# Designing a Nanobody against the Iron-Sulfur Subunit of Ubiquinol-Cytochrome c Reductase

The target is the iron-sulfur subunit of ubiquinol-cytochrome c reductase, a respiratory enzyme that passes electrons from ubiquinol to cytochrome c. The binder is a nanobody, a single antibody domain that makes most of its contacts through three loops, CDR1, CDR2 and CDR3.

Target sequence: MAASTTAEEPTRRDFLFVATGAMGAVATGFAVWPLISQMSPDATTRASASTDVDISNIAEGQVVTVKWRGKPVFISHRTPKEIEEAQATPESELRDPATDQSRVEKPEWLIVIGICTHLGCVPLTNDGPYAGGYFCPCHGSVYDASGRIRQGPAPYNLALPPYRFASDTKVTIG

Starting nanobody sequence: QVQLQESGGGLVQAGGSLRLSCAASGSISSFRLMGWYRQAPGKQREFVAISGPDSTHYAGSVKGRFTISRDNAKNTVYLQMNSLEPEDTAVYYCNVEKSGKEYWGQGTQVTVSA

Predicted structure:
Amino acid sequence: MAASTTAEEPTRRDFLFVATGAMGAVATGFAVWPLISQMSPDATTRASASTDVDISNIAEGQVVTVKWRGKPVFISHRTPKEIEEAQATPESELRDPATDQSRVEKPEWLIVIGICTHLGCVPLTNDGPYAGGYFCPCHGSVYDASGRIRQGPAPYNLALPPYRFASDTKVTIG
Amino acid sequence: QVQLQESGGGLVQAGGSLRLSCAASGSISSFRLMGWYRQAPGKQREFVAISGPDSTHYAGSVKGRFTISRDNAKNTVYLQMNSLEPEDTAVYYCNVEKSGKEYWGQGTQVTVSA
Repeated sequence: MAASTTAEEPTRRDFLFVATGAMGAVATGFAVWPLISQMSPDATTRASASTDVDISNIAEGQVVTVKWRGKPVFISHRTPKEIEEAQATPESELRDPATDQSRVEKPEWLIVIGICTHLGCVPLTNDGPYAGGYFCPCHGSVYDASGRIRQGPAPYNLALPPYRFASDTKVTIG
Repeated sequence: QVQLQESGGGLVQAGGSLRLSCAASGSISSFRLMGWYRQAPGKQREFVAISGPDSTHYAGSVKGRFTISRDNAKNTVYLQMNSLEPEDTAVYYCNVEKSGKEYWGQGTQVTVSA
């Protein structure tokens, strides 16, 4: 009865076979699990797709720069004078016509991509001949307080990122 | 059609001064922005100075040495260039904007010898 002895109590070989298989399954699961979880949108991808900004401490007349998808984004808390001048500019005076009202959701907040539309330099904020405007030092493009091109070689207004106000104190860019 | 004529360029020794003028014709109204750009051989055109109605702005390399001014009645912009350096050698272009369109002059040569 050689076969019945083996059937009654697992041999060392049988136990090692099962143990090895179990450990192999566990090891495969550990090896595969990180690969599967890496297929999920990771935090780096999510952060690159959108960015939350606390705007509660951005003073009137201040511009802050944040990064979004590797690009600078300017968030400007505009003064009443800057808003009034931007709104009063006739579209007939603009190289790239757009009303200020079409470029903002709330008049006090301008949010633009800080990349000059000429050759991609980063404009200086609160600089140039317009109060609250932008000035690109590479070739001298001048933007007004709505980020609209007024003079110099740039062909278009500063681009607008997709954004929304998540609350009175938070903007989500992306 | 707006036409721009620059004048006042020439040859000057380092440390010297020149005054450039640019008269605009073909327009019945004053320009909001009038400015100066320059281009040295083999380089891209670069900003020098710009005059708005009540404000001015200068490139960092010329701030404190150059002064832009304008006479709106004559549609003329001036560039006073003091303490000239050999690196200021370039063709200087007048630039104005009207109704979303930008206009350039033909340029005036400024040469600063060591």

Both chains are numbered sequentially, so the nanobody's numbers do not follow an antibody scheme. The site on the target is chemically mixed. Helical E85 and E93 offer negative charge, while R95 and R150 offer positive charge. The loop from D127 to A131 presents P129 and Y130 as nonpolar and aromatic surface, F135 lies on a strand, and Q151 and G152 add polar groups.

Structures and binding effects alike were computed by a model, and nothing was tested in the laboratory. Whether any of these designs really binds is unknown. For the starting nanobody, the first baseline, the model found no dependable placement on the target.

## 1. S55P, H57R, S99G

This design made two changes in CDR2, S55P and H57R, and one in CDR3, S99G. Computed binding went down, so the starting sequence remained the baseline. Proline stiffens a backbone, arginine is larger than histidine and carries a full positive charge, and glycine loosens a loop. Neither the baseline nor the variant had a reliable pose, so no contact explains the drop, and the three changes cannot be separated.

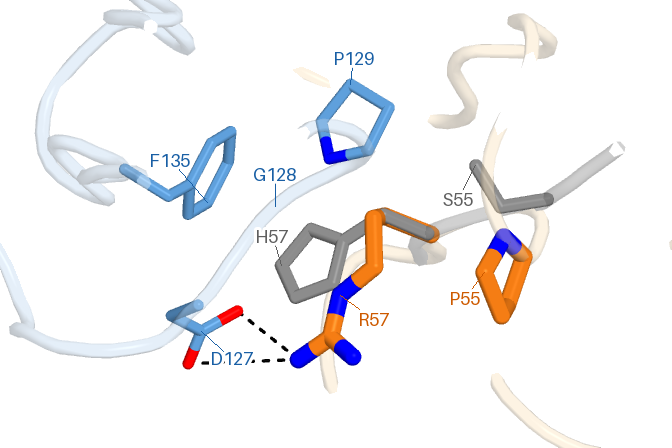
Close-up of S55P and H57R, with the old side chains in gray, the new ones in orange and target residues D127, G128, P129 and F135 in blue. Only one of the repeated predictions is pictured each time, with dashes for its possible hydrogen bonds; the text follows the consensus of the predictions, so the two can differ.

## 2. R32H, G35S, E102F

Here R32H and G35S altered CDR1, and E102F altered CDR3. The result was again a fall in computed binding, and the baseline did not change. R32H weakened a positive charge, G35S added a small polar side chain, and E102F exchanged a negative charge for an aromatic ring. With no trustworthy pose before or after, the contacts cannot say which change mattered.

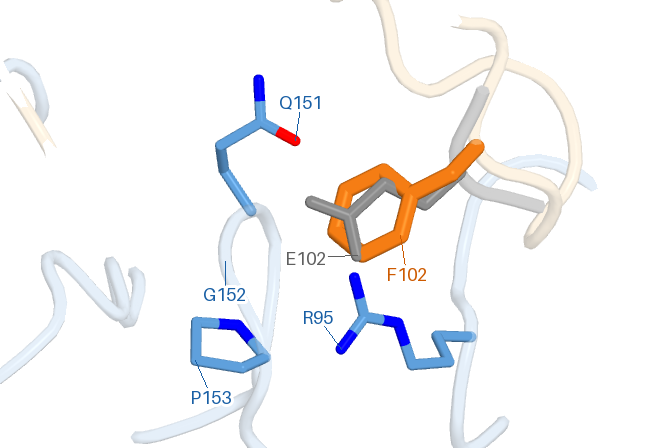
Close-up of E102F, with target residues R95, Q151, G152 and P153.

## 3. R32D, S55G, G100L

One change fell in each loop: R32D in CDR1, S55G in CDR2 and G100L in CDR3. Computed binding went down once more, leaving the starting sequence as the baseline. R32D reversed a charge, S55G removed a hydroxyl group, and G100L put a bulky nonpolar side chain where there had been none. The model still offered no dependable contacts, so the cause stays open.

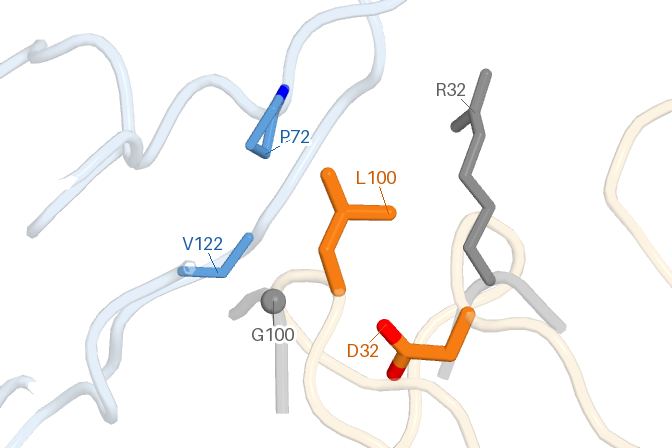
Close-up of R32D and G100L, the old binder laid onto the new pose, with target residues P72 and V122.

## 4. G35P

A single CDR1 change, G35P, was made alone. Computed binding went up, and this design became the new baseline. Glycine has no side chain, and G35 had no dependable contact; P35 was modelled resting against the target's Q151. Proline's added nonpolar surface and stiffer backbone may both have helped. Because nothing else changed, the predicted gain belongs to G35P.

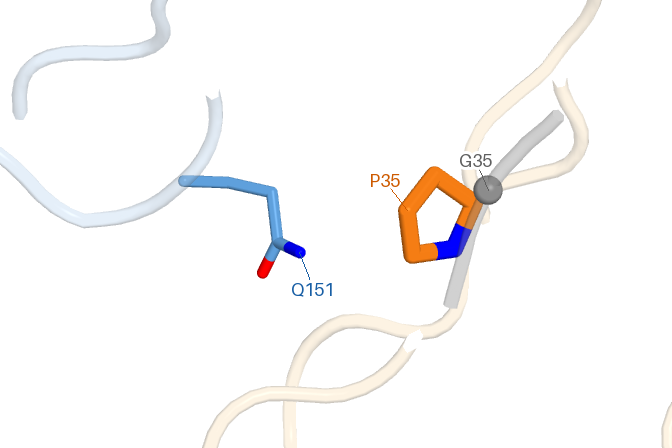
Close-up of G35P, with target residue Q151.

## 5. I50N, N95D, E102Y

Built on the P35 baseline, this design combined I50N in CDR2 with N95D and E102Y in CDR3. Computed binding dropped sharply, and the baseline was kept. In that baseline, I50 lay against P129, N95 hydrogen-bonded to Q151, and E102 formed a salt bridge with R95. None of these contacts could be confirmed in the variant. A likely contributor is the loss of the negative charge facing R95, which tyrosine cannot replace, but the three changes were not tested apart.

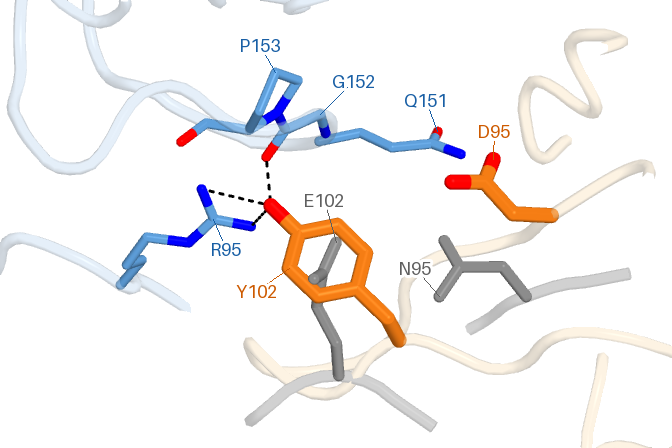
Close-up of N95D and E102Y, with target residues R95, Q151, G152 and P153.

## 6. R32T, P53H

R32T in CDR1 was paired with P53H in CDR2. This lowered computed binding, so the P35 design stayed the baseline. There, R32 sat near R150, a pairing of like charges, and P53 only grazed P129. On those contacts alone, removing the arginine might have looked harmless or even useful. The contacts therefore do not explain the drop, and the variant had no reliable pose to consult.

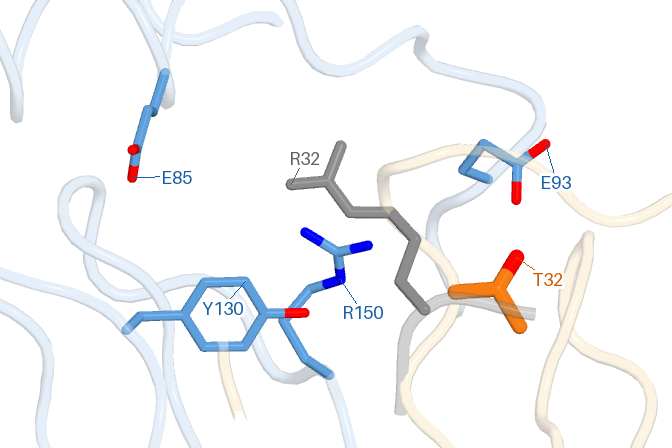
Close-up of R32T, with target residues E85, E93, Y130 and R150.

## 7. I50F, G100T

The changes were I50F in CDR2 and G100T in CDR3. Computed binding fell steeply, and the baseline carried on unchanged. I50 had been lying against P129, while G100 lightly touched E93, L94 and R95. Both replacements are bulkier, so crowding is a plausible reason, though the model gave no firm pose in which to see it. The two changes share the result.

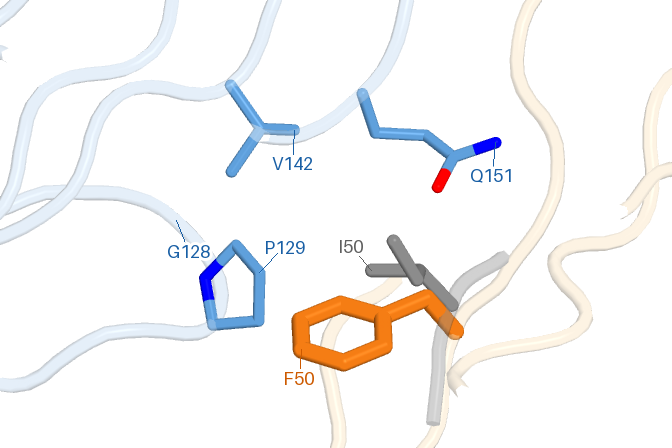
Close-up of I50F, the variant laid onto the earlier design's pose, with target residues G128, P129, V142 and Q151.

## 8. P35F, E97K

P35F replaced the CDR1 proline, and E97K reversed a charge in CDR3. The outcome was a large drop in computed binding, and the baseline held. P35 had rested on Q151, and E97 had formed a salt bridge with R95. Lysine would place positive charge near positive R95, a probable source of repulsion. P35F may also have contributed, and no dependable variant pose settles the matter.

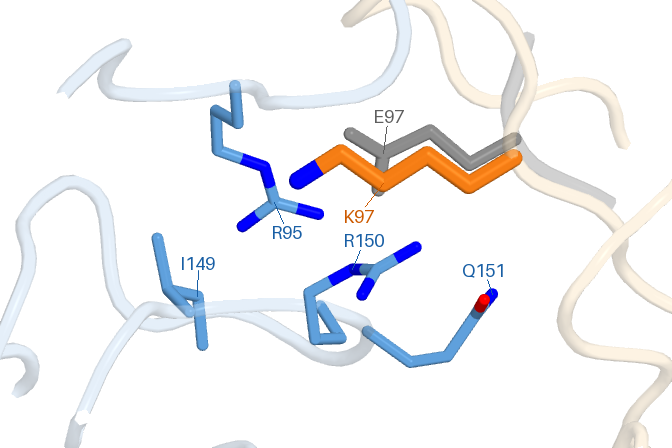
Close-up of E97K, the variant laid onto the earlier design's pose, with target residues R95, I149, R150 and Q151.

## 9. G52I, G100D

Two glycines were replaced, G52I in CDR2 and G100D in CDR3. Computed binding went far down, and the baseline was retained. G52 had no steady contact with the target, whereas G100 sat lightly against E93, L94 and R95. Any side chain at position 100 must find room in that close approach, which may be why aspartate did poorly despite the nearby arginine. G52I could equally have played a part.

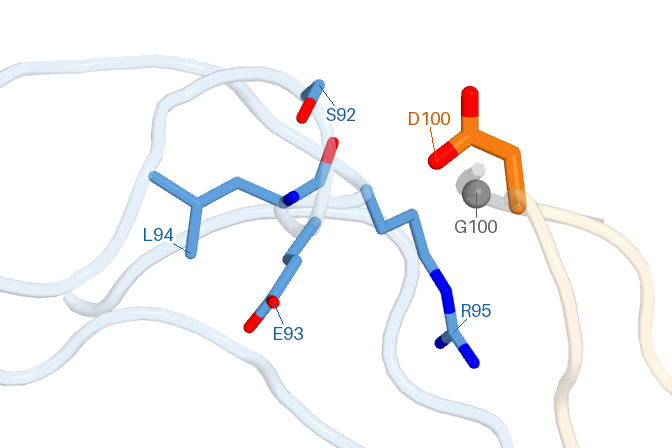
Close-up of G100D, with target residues S92, E93, L94 and R95.

## 10. P35G, S55V

P35G restored the original CDR1 glycine, while S55V made a CDR2 position nonpolar. Computed binding declined sharply, so P35 stayed in the baseline. The proline's contact with Q151 and the light touch of S55 on G128 and P129 could no longer be assigned with confidence. The fall agrees with the gain seen when G35P was made alone, but S55V prevents a clean attribution.

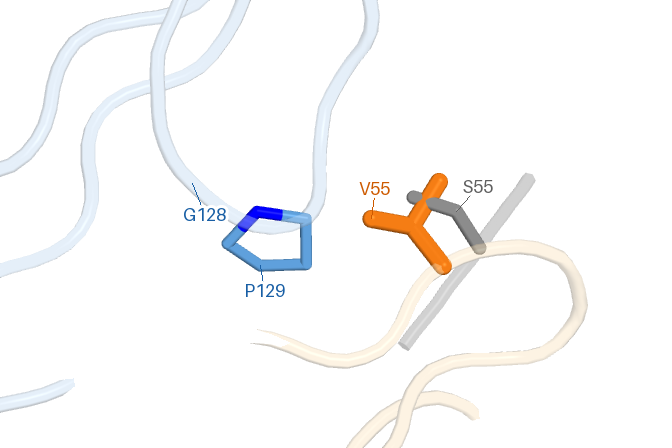
Close-up of S55V, with target residues G128 and P129.

## 11. P53K, S99T

This design carried P53K in CDR2 and S99T in CDR3. Computed binding stayed about the same, and the baseline was not replaced. P53 had only grazed P129, and K53 found no steady partner. S99 and T99 both touched S92 lightly. The likely reason for so little effect is that neither position had much contact to lose.

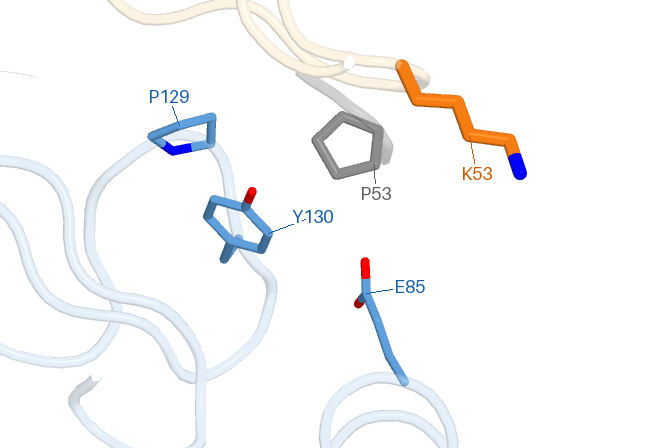
Close-up of P53K, with target residues E85, P129 and Y130.

## 12. L33F, S55D

L33F enlarged a CDR1 side chain, and S55D added negative charge to CDR2. Computed binding went down by a wide margin, leaving the baseline as it was. L33 had lain across P129, Y130, R150 and Q151, and S55 had brushed G128 and P129. Phenylalanine may be too large for so closely surrounded a position. The variant lacked a dependable pose, and S55D could also have contributed.

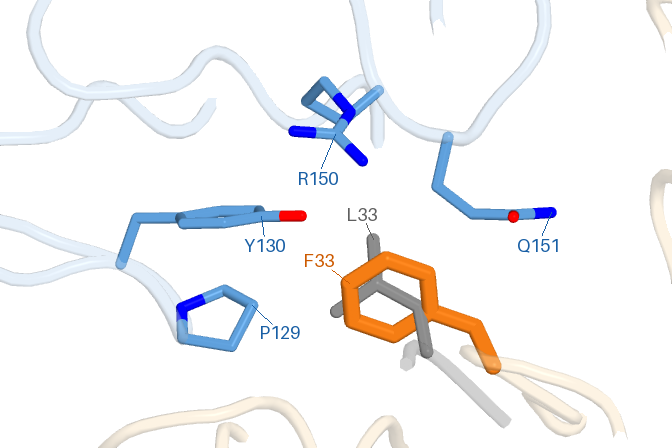
Close-up of L33F, with target residues P129, Y130, R150 and Q151.

## 13. L33T, E97D

L33T made the same CDR1 position smaller and polar, while E97D shortened a CDR3 acid. Computed binding rose sharply, and this design became the new baseline. T33 kept contact with Y130 and Q151 and gained a hydrogen bond to Q151; D97 preserved the salt bridge with R95. Elsewhere, R32 paired with E93, and D54 hydrogen-bonded to the backbones of P129 and A131. Threonine's ability to pack and hydrogen-bond at once may have helped, but the gain belongs to the pair.

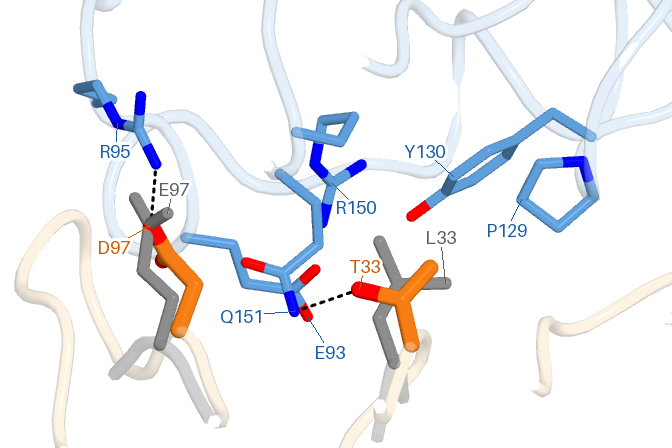
Close-up of L33T and E97D, with target residues E93, R95, P129, Y130, R150 and Q151.

## 14. P53I, D97E, E102D

P53I changed CDR2, while D97E and E102D changed CDR3, the former restoring the original glutamate. Computed binding went up again, and the design replaced the baseline. I53 lay against P129, Y130 and A131, where P53 had reached only the first two, and its backbone hydrogen-bonded to that of G128. E97 moved from its salt bridge with R95 to rest on R150 and Q151. D102 kept the salt bridge with R95 and added a hydrogen bond to the backbone of G152. R32 now paired with E85 instead of E93 and no longer crowded R150, and Y37 hydrogen-bonded to the backbone of H139. Isoleucine's greater nonpolar surface is one plausible aid; the three changes share the credit.

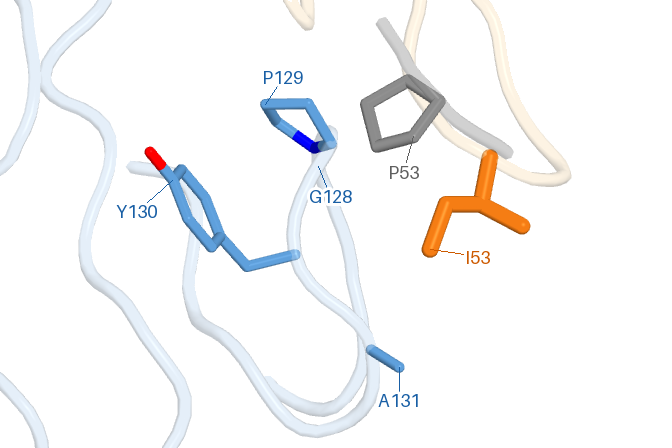
Close-up of P53I, the old binder laid onto the new pose, with target residues G128, P129, Y130 and A131.

## 15. T33A, M34W, S99A

T33A and M34W altered neighbouring CDR1 positions, and S99A altered CDR3. Computed binding plunged, so the previous design remained the baseline. A33 still lay against P129, also reached Q151, and hydrogen-bonded to it through its backbone. W34, like M34, had no steady contact, and A99 kept the light touches of S99 on S92 and E93. The losses were elsewhere: Y37 no longer bonded to H139, and I53 lost its contacts with G128 and P129. Tryptophan's bulk may have disturbed its surroundings, but the changes were not separated.

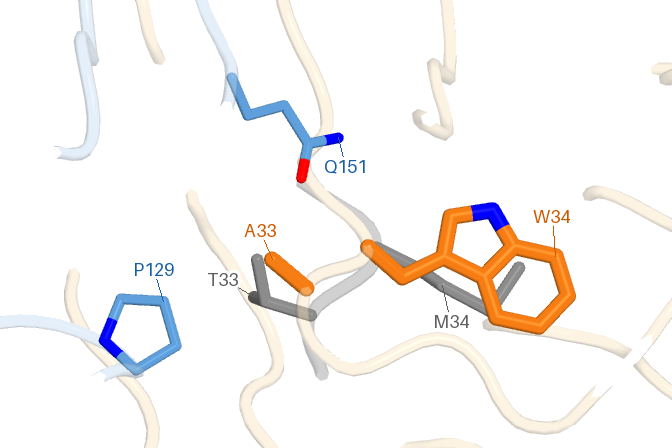
Close-up of T33A and M34W, with target residues P129 and Q151.

## The best design

The best design by prediction was number 14, which differs from the start by L33T, G35P, P53I and E102D. Its computed binding was far above that of the starting nanobody, and its modelled interface was confident.

Best nanobody sequence: QVQLQESGGGLVQAGGSLRLSCAASGSISSFRTMPWYRQAPGKQREFVAISGIDSTHYAGSVKGRFTISRDNAKNTVYLQMNSLEPEDTAVYYCNVEKSGKDYWGQGTQVTVSA

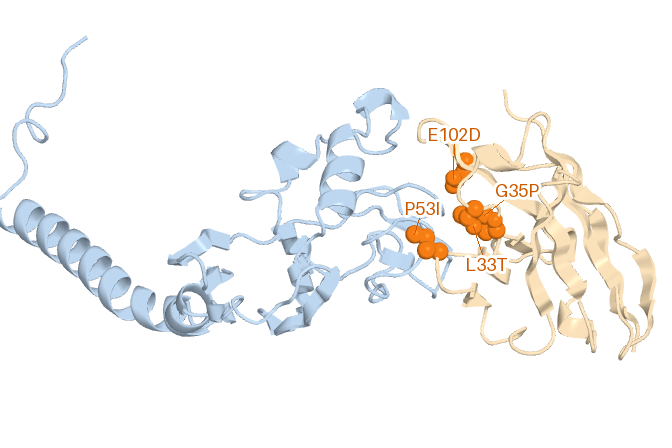
The whole final complex, with the target in pale blue, the binder in pale orange and the side chains that differ from the start as orange spheres.

## What this target wants from a binder

The predictions favor a binder that matches the site's charges and covers its proline-rich loop with modest nonpolar side chains. In CDR1, arginine at 32 suits E85; histidine, aspartate and threonine all did worse there, though always alongside other changes. Position 33 favored threonine, which rests on P129. Proline at 35 has the clearest support, since G35P was tested alone.

In CDR2, I50 lies against F135 in the best model, and both asparagine and phenylalanine fared badly in combination. Isoleucine at 53 covers P129, Y130 and A131. S55 and H57 both hydrogen-bond to D127, and no replacement tried at either position helped, though none was tested alone.

In CDR3, N95 hydrogen-bonds to Q151, and an acid at 102 answers R95. An acid also suits 97, while lysine there accompanied a large predicted loss. Glycine at 100 lets the backbone bond to E93 and R95; leucine, threonine and aspartate all accompanied declines. In the framework, F47 covers F135, H139 and G140.

The predictions advise against positive charge facing R95, bulk at 33 or 100, and loss of the acid at 102. Most of these warnings come from combined changes, so single changes would be the natural way to test them.